# Changing a nanobody against a polyketide cyclase

The target is a polyketide cyclase from Streptomycetaceae.

Target sequence: MWNHEVSAEGAVSVSAVWERYVDLATWPQWNPGTTKVELKGPFASGTEGVITNGYGEVPFTLTAVVDQQSFVMESPVNETVLLRTSCRVEAAGDGARITHRVELDGAGAEELGNQMGETLSKNLTDGVTTLSAAG

Starting nanobody, numbered sequentially along its chain: QVQLQESGGGLVQPGGSLRLSCAASGFTFSGYVSSWVRQAPGEGREWVSSINESLRTTWYADSVKGRFTIARDNVKNTLYLLMDSLKSDDTAVYYCAKTLVLMNYPGEPYWGQGTQVTVSS

Backbone model:
């Protein structure tokens, strides 16, 4: 398993950040490389969707949703490696703390993480920074 | 050391056909998305078609849908673009690319050197 987690705090409200999570049209603004996100149902555990970016489409499943708090989504990278992304927001002072985490799990996950880790870390940081600055 | 090398371009008349090839070497991980991208003179790069190597899902730009077919030979580790019903608007340098397409990773493609396709009467 390979994983990485980043956080940022800002003067945004928890509800404002949550609205950007559930409003799929906003994802290109804070999820680097994303051009479109579609969901085949409500923003709830078990719902499947597709993220479109530069040169492809990425199927995913929402595997956990806690309203106004967090969600988890999973997508296959190949037949042995799974990408799991967790996004959460919580009150911090008069604003919020946003925490995004990525995990690569399965055979080959550590090698892939070592190859991609610097870029993944930068992209996660950009995401939480953008969301925290939207006050 | 990863490498991509395109071949199969050339001069063809409108309505003609070509098959482009892209030989890949040095890649040790599966799950890449392989793509064809073209660039006409004086224009930016235009995505043409993609195939997910593991999931085998294919996508096409509207401008080529029904005329072009992307395919992959797993034994030869070679990507193909079969182009039928070619038009003058298809004139471009065609590049193959490989990238990982992940939810939090827009991908940095590995690029080939390109092969010229010219459609002219």
């Amino acid at each position: 398993m390979w994983n990485h987690e980043v956080s940022a705090e800002g003067a945004v409200s928890v509800s404002a950040v949550w609205e950007r999570y559930v409003d799929l049209a906003t994802w290109p603004q804070w999820n680097p490389g994303t051009t479109k996100v579609e969901l085949k149902g409500p923003f709830a555990s078990g719902t499947e969707g597709v993220i479109t970016n530069g040169y492809g489409e990425v199927p995913f499943t929402l595997t956990a949703v806690v309203d106004q708090q967090s969600f988890v989504m999973e997508s296959p990278v190949n037949e042995t490696v799974l990408l799991r992304t967790s996004c959460r927001v919580e009150a911090a002072g008069d604003g919020a703390r946003i925490t995004h985490r990525v995990e690569l799990d399965g055979a080959g996950a550590e090698e892939l993480g070592n190859q991609m880790g610097e870029t993944l870390s930068k992209n996660l940081t950009d995401g939480v920074t953008t969301l925290s600055a939207a006050g | 050391q990863v490498q991509l090398q395109e071949s199969g371009g050339g001069l063809v008349q409108p309505g003609g056909s070509l098959r482009l090839s892209c030989a890949a070497s040095g890649f040790t991980f599966s799950g890449y998305v392989s793509s064809w991208v073209r660039q006409a003179p004086g224009e930016g790069r235009e995505w043409v078609s993609s195939i997910n190597e593991s999931l085998r899902t294919t996508w096409y730009a509207d401008s080529v849908k029904g005329r072009f077919t992307i395919a992959r030979d797993n034994v030869k580790n070679t990507l193909y673009l079969l182009m039928d019903s070619l038009k003058s608007d298809d004139t471009a340098v065609y590049y193959c690319a490989k990238t990982l397409v992940l939810m939090n990773y827009p991908g940095e493609p590995y690029w080939g050197q390109g092969t010229q396709v010219t459609v002219s009467s």

Every structure and every shift in binding described here comes from computation, not from measurement.

## Design 1: S to D at position 30, P to I at position 106

We begin in two of the binder's loops. In CDR1, S30 hydrogen bonds to target N78 through both backbone and side chain, while in CDR3, P106 rests on target G33.

Together the changes are predicted to strengthen binding, so this design becomes the reference, our best so far and the base for further changes. D30 keeps only the backbone bond, and I106 lies against target N53 and Y55. That new packing may explain the gain, though we cannot separate the two changes.

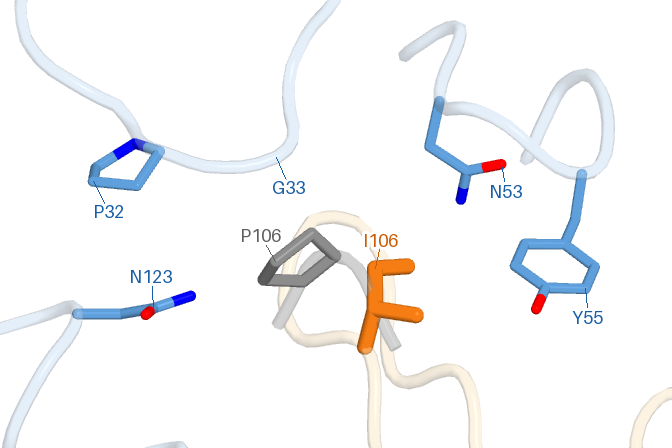
P to I at position 106 near target G33, N53 and Y55, with the old side chain gray, the new one orange and target residues blue. Each close-up shows one of several predicted models, with close polar atoms joined by dashes; the description keeps to bonds found in a majority of the models.

## Design 2: G to A at position 31, Y to F at position 105

Binder G31, in CDR1, only grazes target V77 and N78. Y105, in CDR3, sits against target L83, L120 and N123.

The pair is computed to be favorable, and we carry both forward. A31 meets target L112, while F105 keeps the tyrosine's partners and adds target V102 and L124. Binder Y32 loses a hydrogen bond to target Q115, but better nonpolar packing plausibly outweighs that.

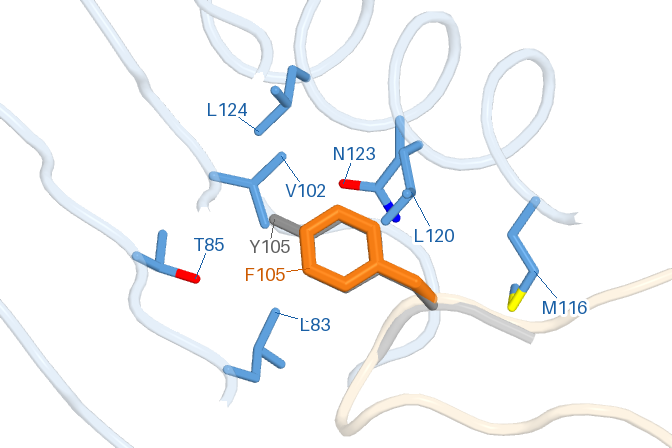
Y to F at position 105, among target L83, V102, L120, N123 and L124.

## Design 3: F to Q at position 29, N to L at position 104

In CDR1, F29 lies along a target helix at E111, L112 and Q115. In CDR3, N104 touches target G33 and hydrogen bonds to target N31, the P32 backbone and, through its own backbone, N123.

This design underperforms badly in silico, and the reference stands. Q29 retains target L112 and bonds to N78, while L104 touches target T85 and makes none of the old bonds. Losing either the aromatic ring or the amide could be costly.

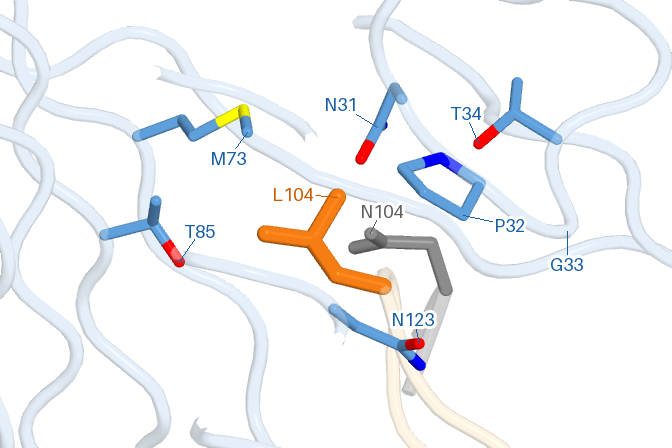
N to L at position 104, with target N31, P32, G33, T85 and N123.

## Design 4: F to L at position 29, Y to Q at position 110

Again we replace the binder's F29 on that helix, now along with Y110, a CDR3 residue that just brushes target Q115.

The combination is predicted to be very damaging and is dropped. L29 reaches only target Q115, and Q110 has no lasting contact. Leucine is still hydrophobic, so perhaps the helix needs a broad ring, although the loss of Y110 may also matter.

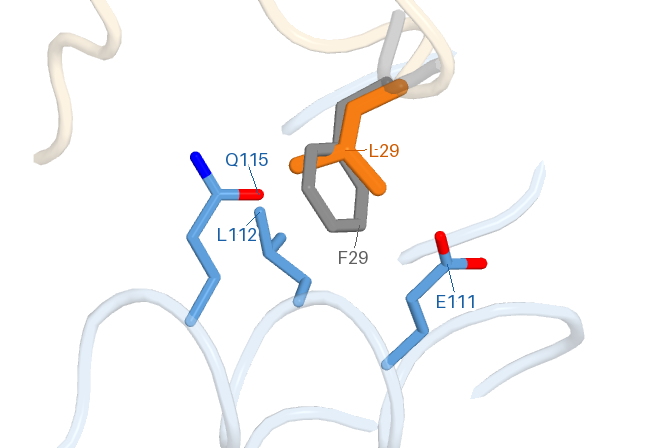
F to L at position 29, beside target E111, L112 and Q115.

## Design 5: V to I at position 33, G to P at position 107

Binder V33, in CDR1, leans on target Y55. G107, in CDR3, hardly meets target M116 and T119.

These changes are predicted to weaken binding greatly, so we keep neither. I33 adds target G56 and P107 presses on target M116, but the nanobody shifts, and its V101 and W59 leave target Y55. Extra bulk or a stiffer loop may disturb the overall fit.

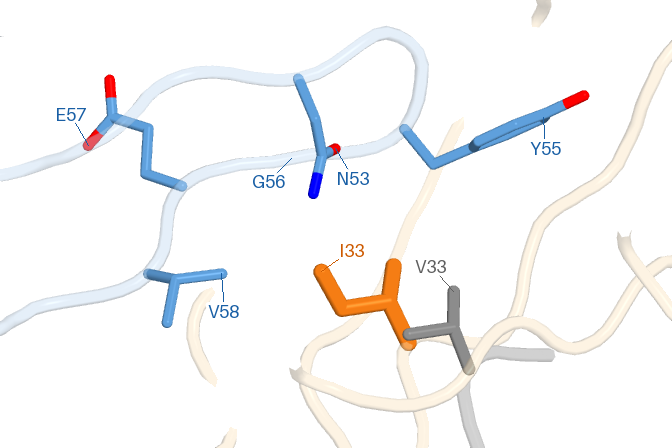
V to I at position 33, near target Y55 and G56.

## Design 6: S to A at position 54, M to G at position 103

In CDR2, S54 touches target N78. In CDR3, M103 nestles among target I51, V58, M73, S75 and L83, with its backbone bonded to target N53.

The design outperforms the reference in silico and takes its place. A54 still touches N78, and G103 keeps the backbone bond. The methionine's packing is gone, as is binder N104's bond to target N123, but binder L55 gains target P76 and binder L102 gains target L120. Glycine may let the loop settle differently; the contacts alone do not explain the gain.

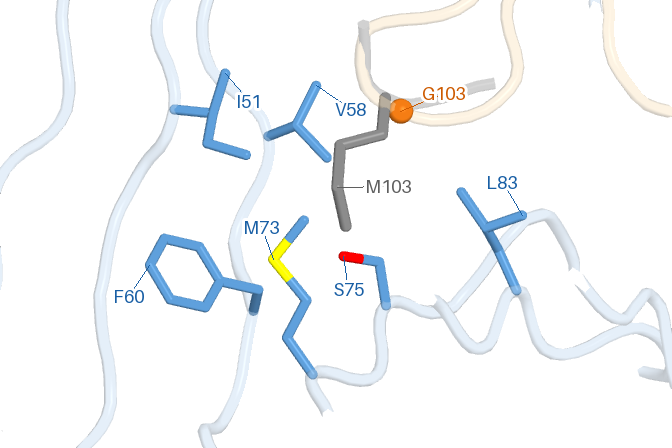
M to G at position 103, amid target I51, V58, M73, S75 and L83.

## Design 7: T to S at position 57, I to V at position 106

Binder T57, in CDR2, has no stable partner on the target, whereas I106 contacts target N53 and Y55.

The changes are predicted to be tolerated, with binding about level, and the reference stays. S57 remains unengaged and V106 keeps the same partners, which suggests that isoleucine's extra carbon is dispensable.

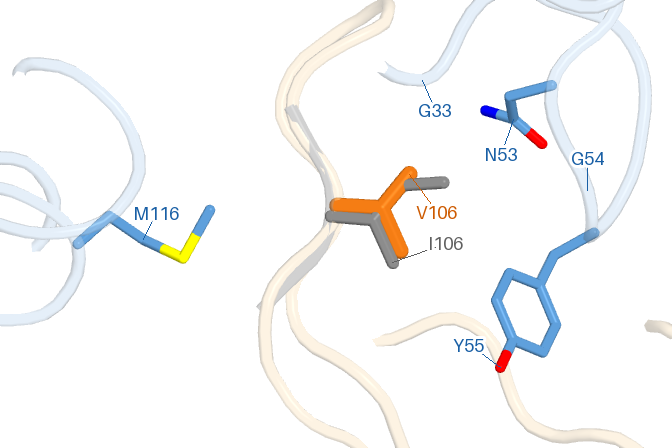
I to V at position 106, next to target N53 and Y55.

## Design 8: F to M at position 105, G to S at position 107

Binder F105 occupies a pocket formed by target L83, V102, L120, N123 and L124, and G107 skims target M116 and T119.

Here the result is computed to be unfavorable, and we set it aside. M105 loses target L124, while S107 gains nothing. A flexible chain may fill the pocket less well than a ring, or the loop may need glycine at 107, which would also fit design 5.

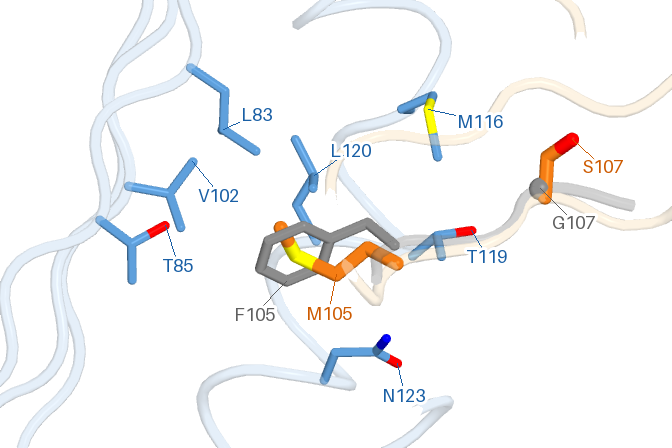
F to M at position 105 and G to S at position 107, with target L83, V102, M116, T119 and L120.

## Design 9: V to Y at position 33, S to V at position 50

Both binder positions face target Y55. V33 rests against it, and S50, in CDR2, hydrogen bonds to its backbone.

The pair is predicted to be harmful and is not kept. Y33 still touches Y55, but valine has no hydroxyl to make the bond, and binder W59 loses target G56 and E57. The missing bond and crowding by the larger ring are both plausible causes.

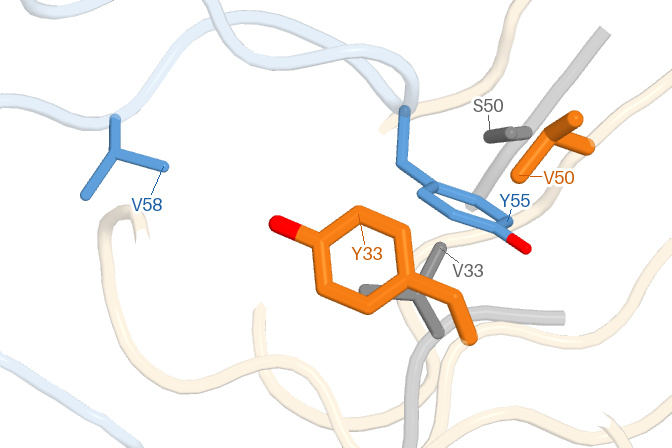
V to Y at position 33 and S to V at position 50, by target Y55 and V58.

## Design 10: G to E at position 103, N to H at position 104

The binder's G103 backbone bonds to target N53, and its neighbor N104 bonds to target N31 and the P32 backbone.

Replacing both is predicted to weaken binding sharply, and the reference holds. Those bonds vanish, and E103 barely reaches target L83. H104 finds new bonds to target S75 and T85, but the nanobody moves and its F105 loses target L83 and V102. A charge in these largely nonpolar surroundings may compound the loss of the original bonds.

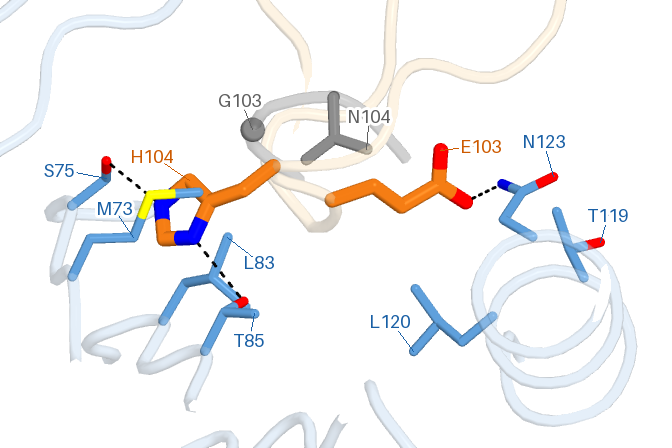
G to E at position 103 and N to H at position 104, with target M73, S75, L83 and T85.

## Design 11: F to Y at position 105, I to A at position 106

Recall that binder F105 reaches target L124 in its pocket, and that I106 touches target N53 and Y55.

These changes are predicted to be harmless but bring no gain, so the reference remains. Y105 keeps the pocket contacts except L124, and A106 keeps only Y55. An aromatic ring followed by a small nonpolar residue appears sufficient here.

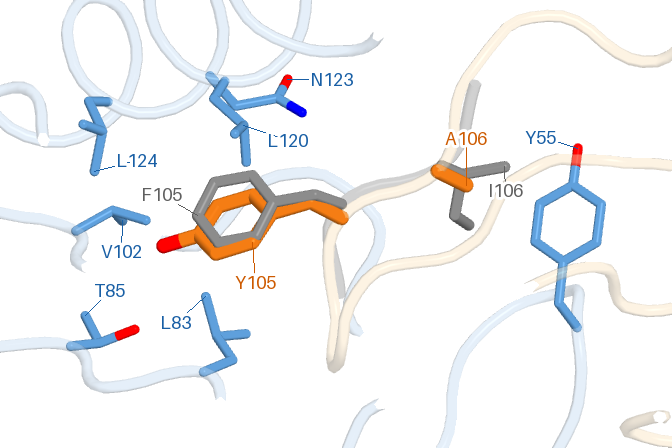
F to Y at position 105 and I to A at position 106, with target Y55, L83, L120 and L124.

## Design 12: G to M at position 103, I to A at position 106

Binder G103 offers just its backbone bond to target N53, while I106 lies on target N53 and Y55.

In silico this design underperforms the reference, which we retain. M103 recovers most of its earlier packing, A106 touches only Y55, and binder L55 loses target P76. Alanine was tolerated in design 11, so methionine is the likelier cause, in line with design 6. More contact need not mean a better fit.

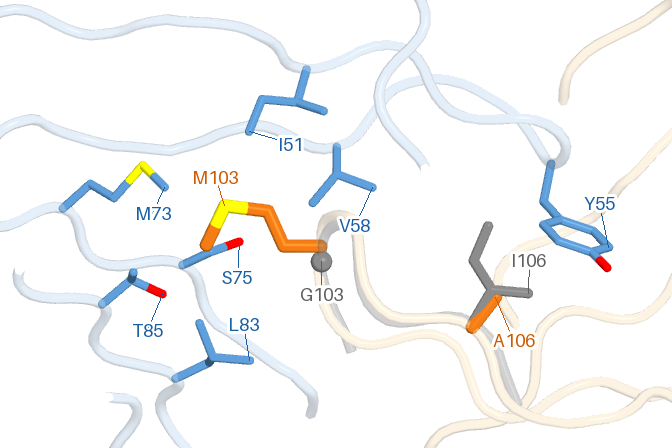
G to M at position 103 and I to A at position 106, with target I51, Y55, V58, M73 and L83.

## Design 13: D to S at position 30, N to F at position 104

Binder D30 touches target N78 and bonds to it through the backbone. N104 bonds to the target loop at N31 and P32.

The changes are computed to be unfavorable, and neither is kept. S30 regains its side-chain bond to N78, while F104 lodges against target W27, N31, I51 and M73. That packing apparently fails to replace the asparagine's hydrogen bonds, though serine may share the blame.

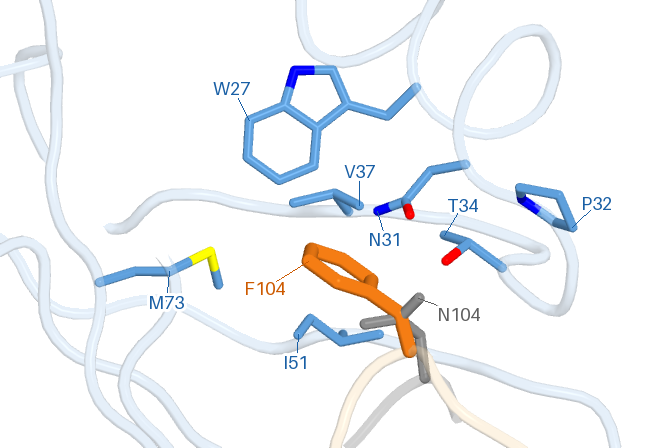
N to F at position 104, among target W27, N31, I51 and M73.

## Design 14: D to S at position 30, N to G at position 104

We start from the same binder residues, D30 on target N78 and N104 bonded to target N31 and P32.

This pairing is predicted to be highly damaging, leaving the reference in place. S30 bonds as before, but G104 makes only glancing contact with target P32, G33 and I51. Only position 104 differs from design 13, so glycine fares worse than phenylalanine, probably because it supplies neither the bonds nor the packing.

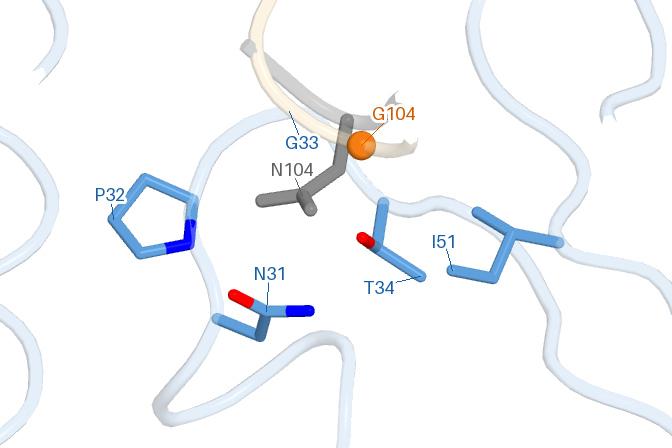
N to G at position 104, near target N31, P32, G33 and I51.

## Design 15: F to N at position 29, F to Y at position 105

Binder F29 covers target E111, L112 and Q115, and F105 sits in the pocket between target L83 and L124.

The design is predicted to weaken binding and is not adopted. N29 touches target L112 and bonds to Q115 but loses E111, while Y105 again misses L124. Since tyrosine was tolerated in design 11, suspicion falls on the missing ring at 29.

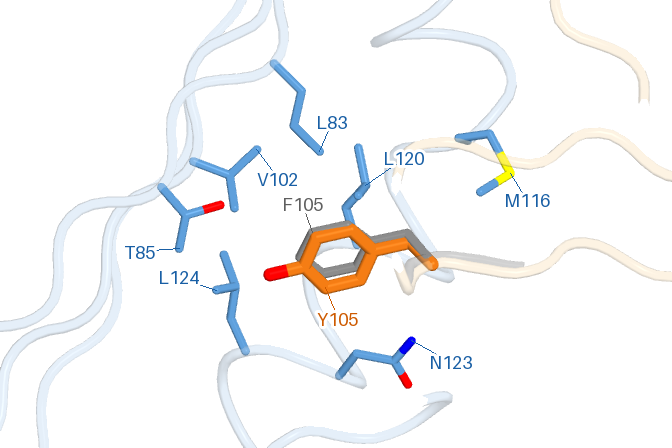
F to Y at position 105, with target L83, V102, L120, N123 and L124.

## The overall best design and what the target wants

The best is design 6, predicted to bind far more strongly than the starting nanobody. It carries D30 and I106 from design 1, A31 and F105 from design 2, and its own A54 and G103.

Final sequence: QVQLQESGGGLVQPGGSLRLSCAASGFTFDAYVSSWVRQAPGEGREWVSSINEALRTTWYADSVKGRFTIARDNVKNTLYLLMDSLKSDDTAVYYCAKTLVLGNFIGEPYWGQGTQVTVSS

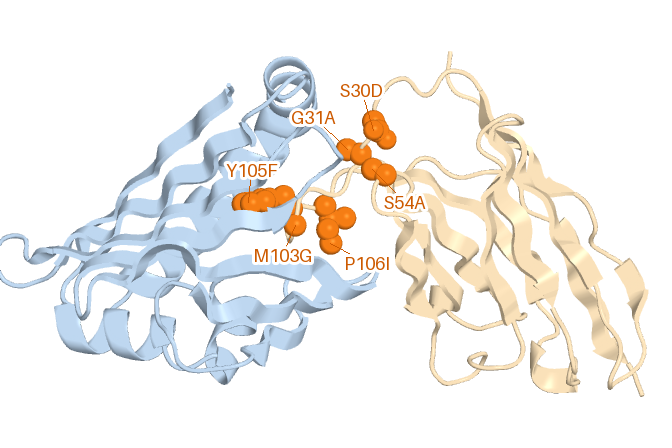
The whole final complex, with the target pale blue, the binder pale orange and side chains that differ from the start as orange spheres.

Because the changes come in pairs, our lessons about single positions are mostly inferences. The predictions favor an interface led by the binder's CDR3. L102 lies among nonpolar target residues, glycine at 103 bonds to target N53, and asparagine at 104 bonds to target N31 and P32. An aromatic ring at 105 fills the pocket by target L83 and L120, while 106 accepts isoleucine, valine or, alongside Y105, alanine against target Y55.

Around that loop, the predictions favor phenylalanine at binder position 29 on the target helix, with a compact valine at 33 and a hydrogen-bonding serine at 50 beside target Y55. They argue against removing the ring at 29 or 105, putting a long side chain at 103, and replacing the binder's N104 or G107, even when the replacement makes new contacts.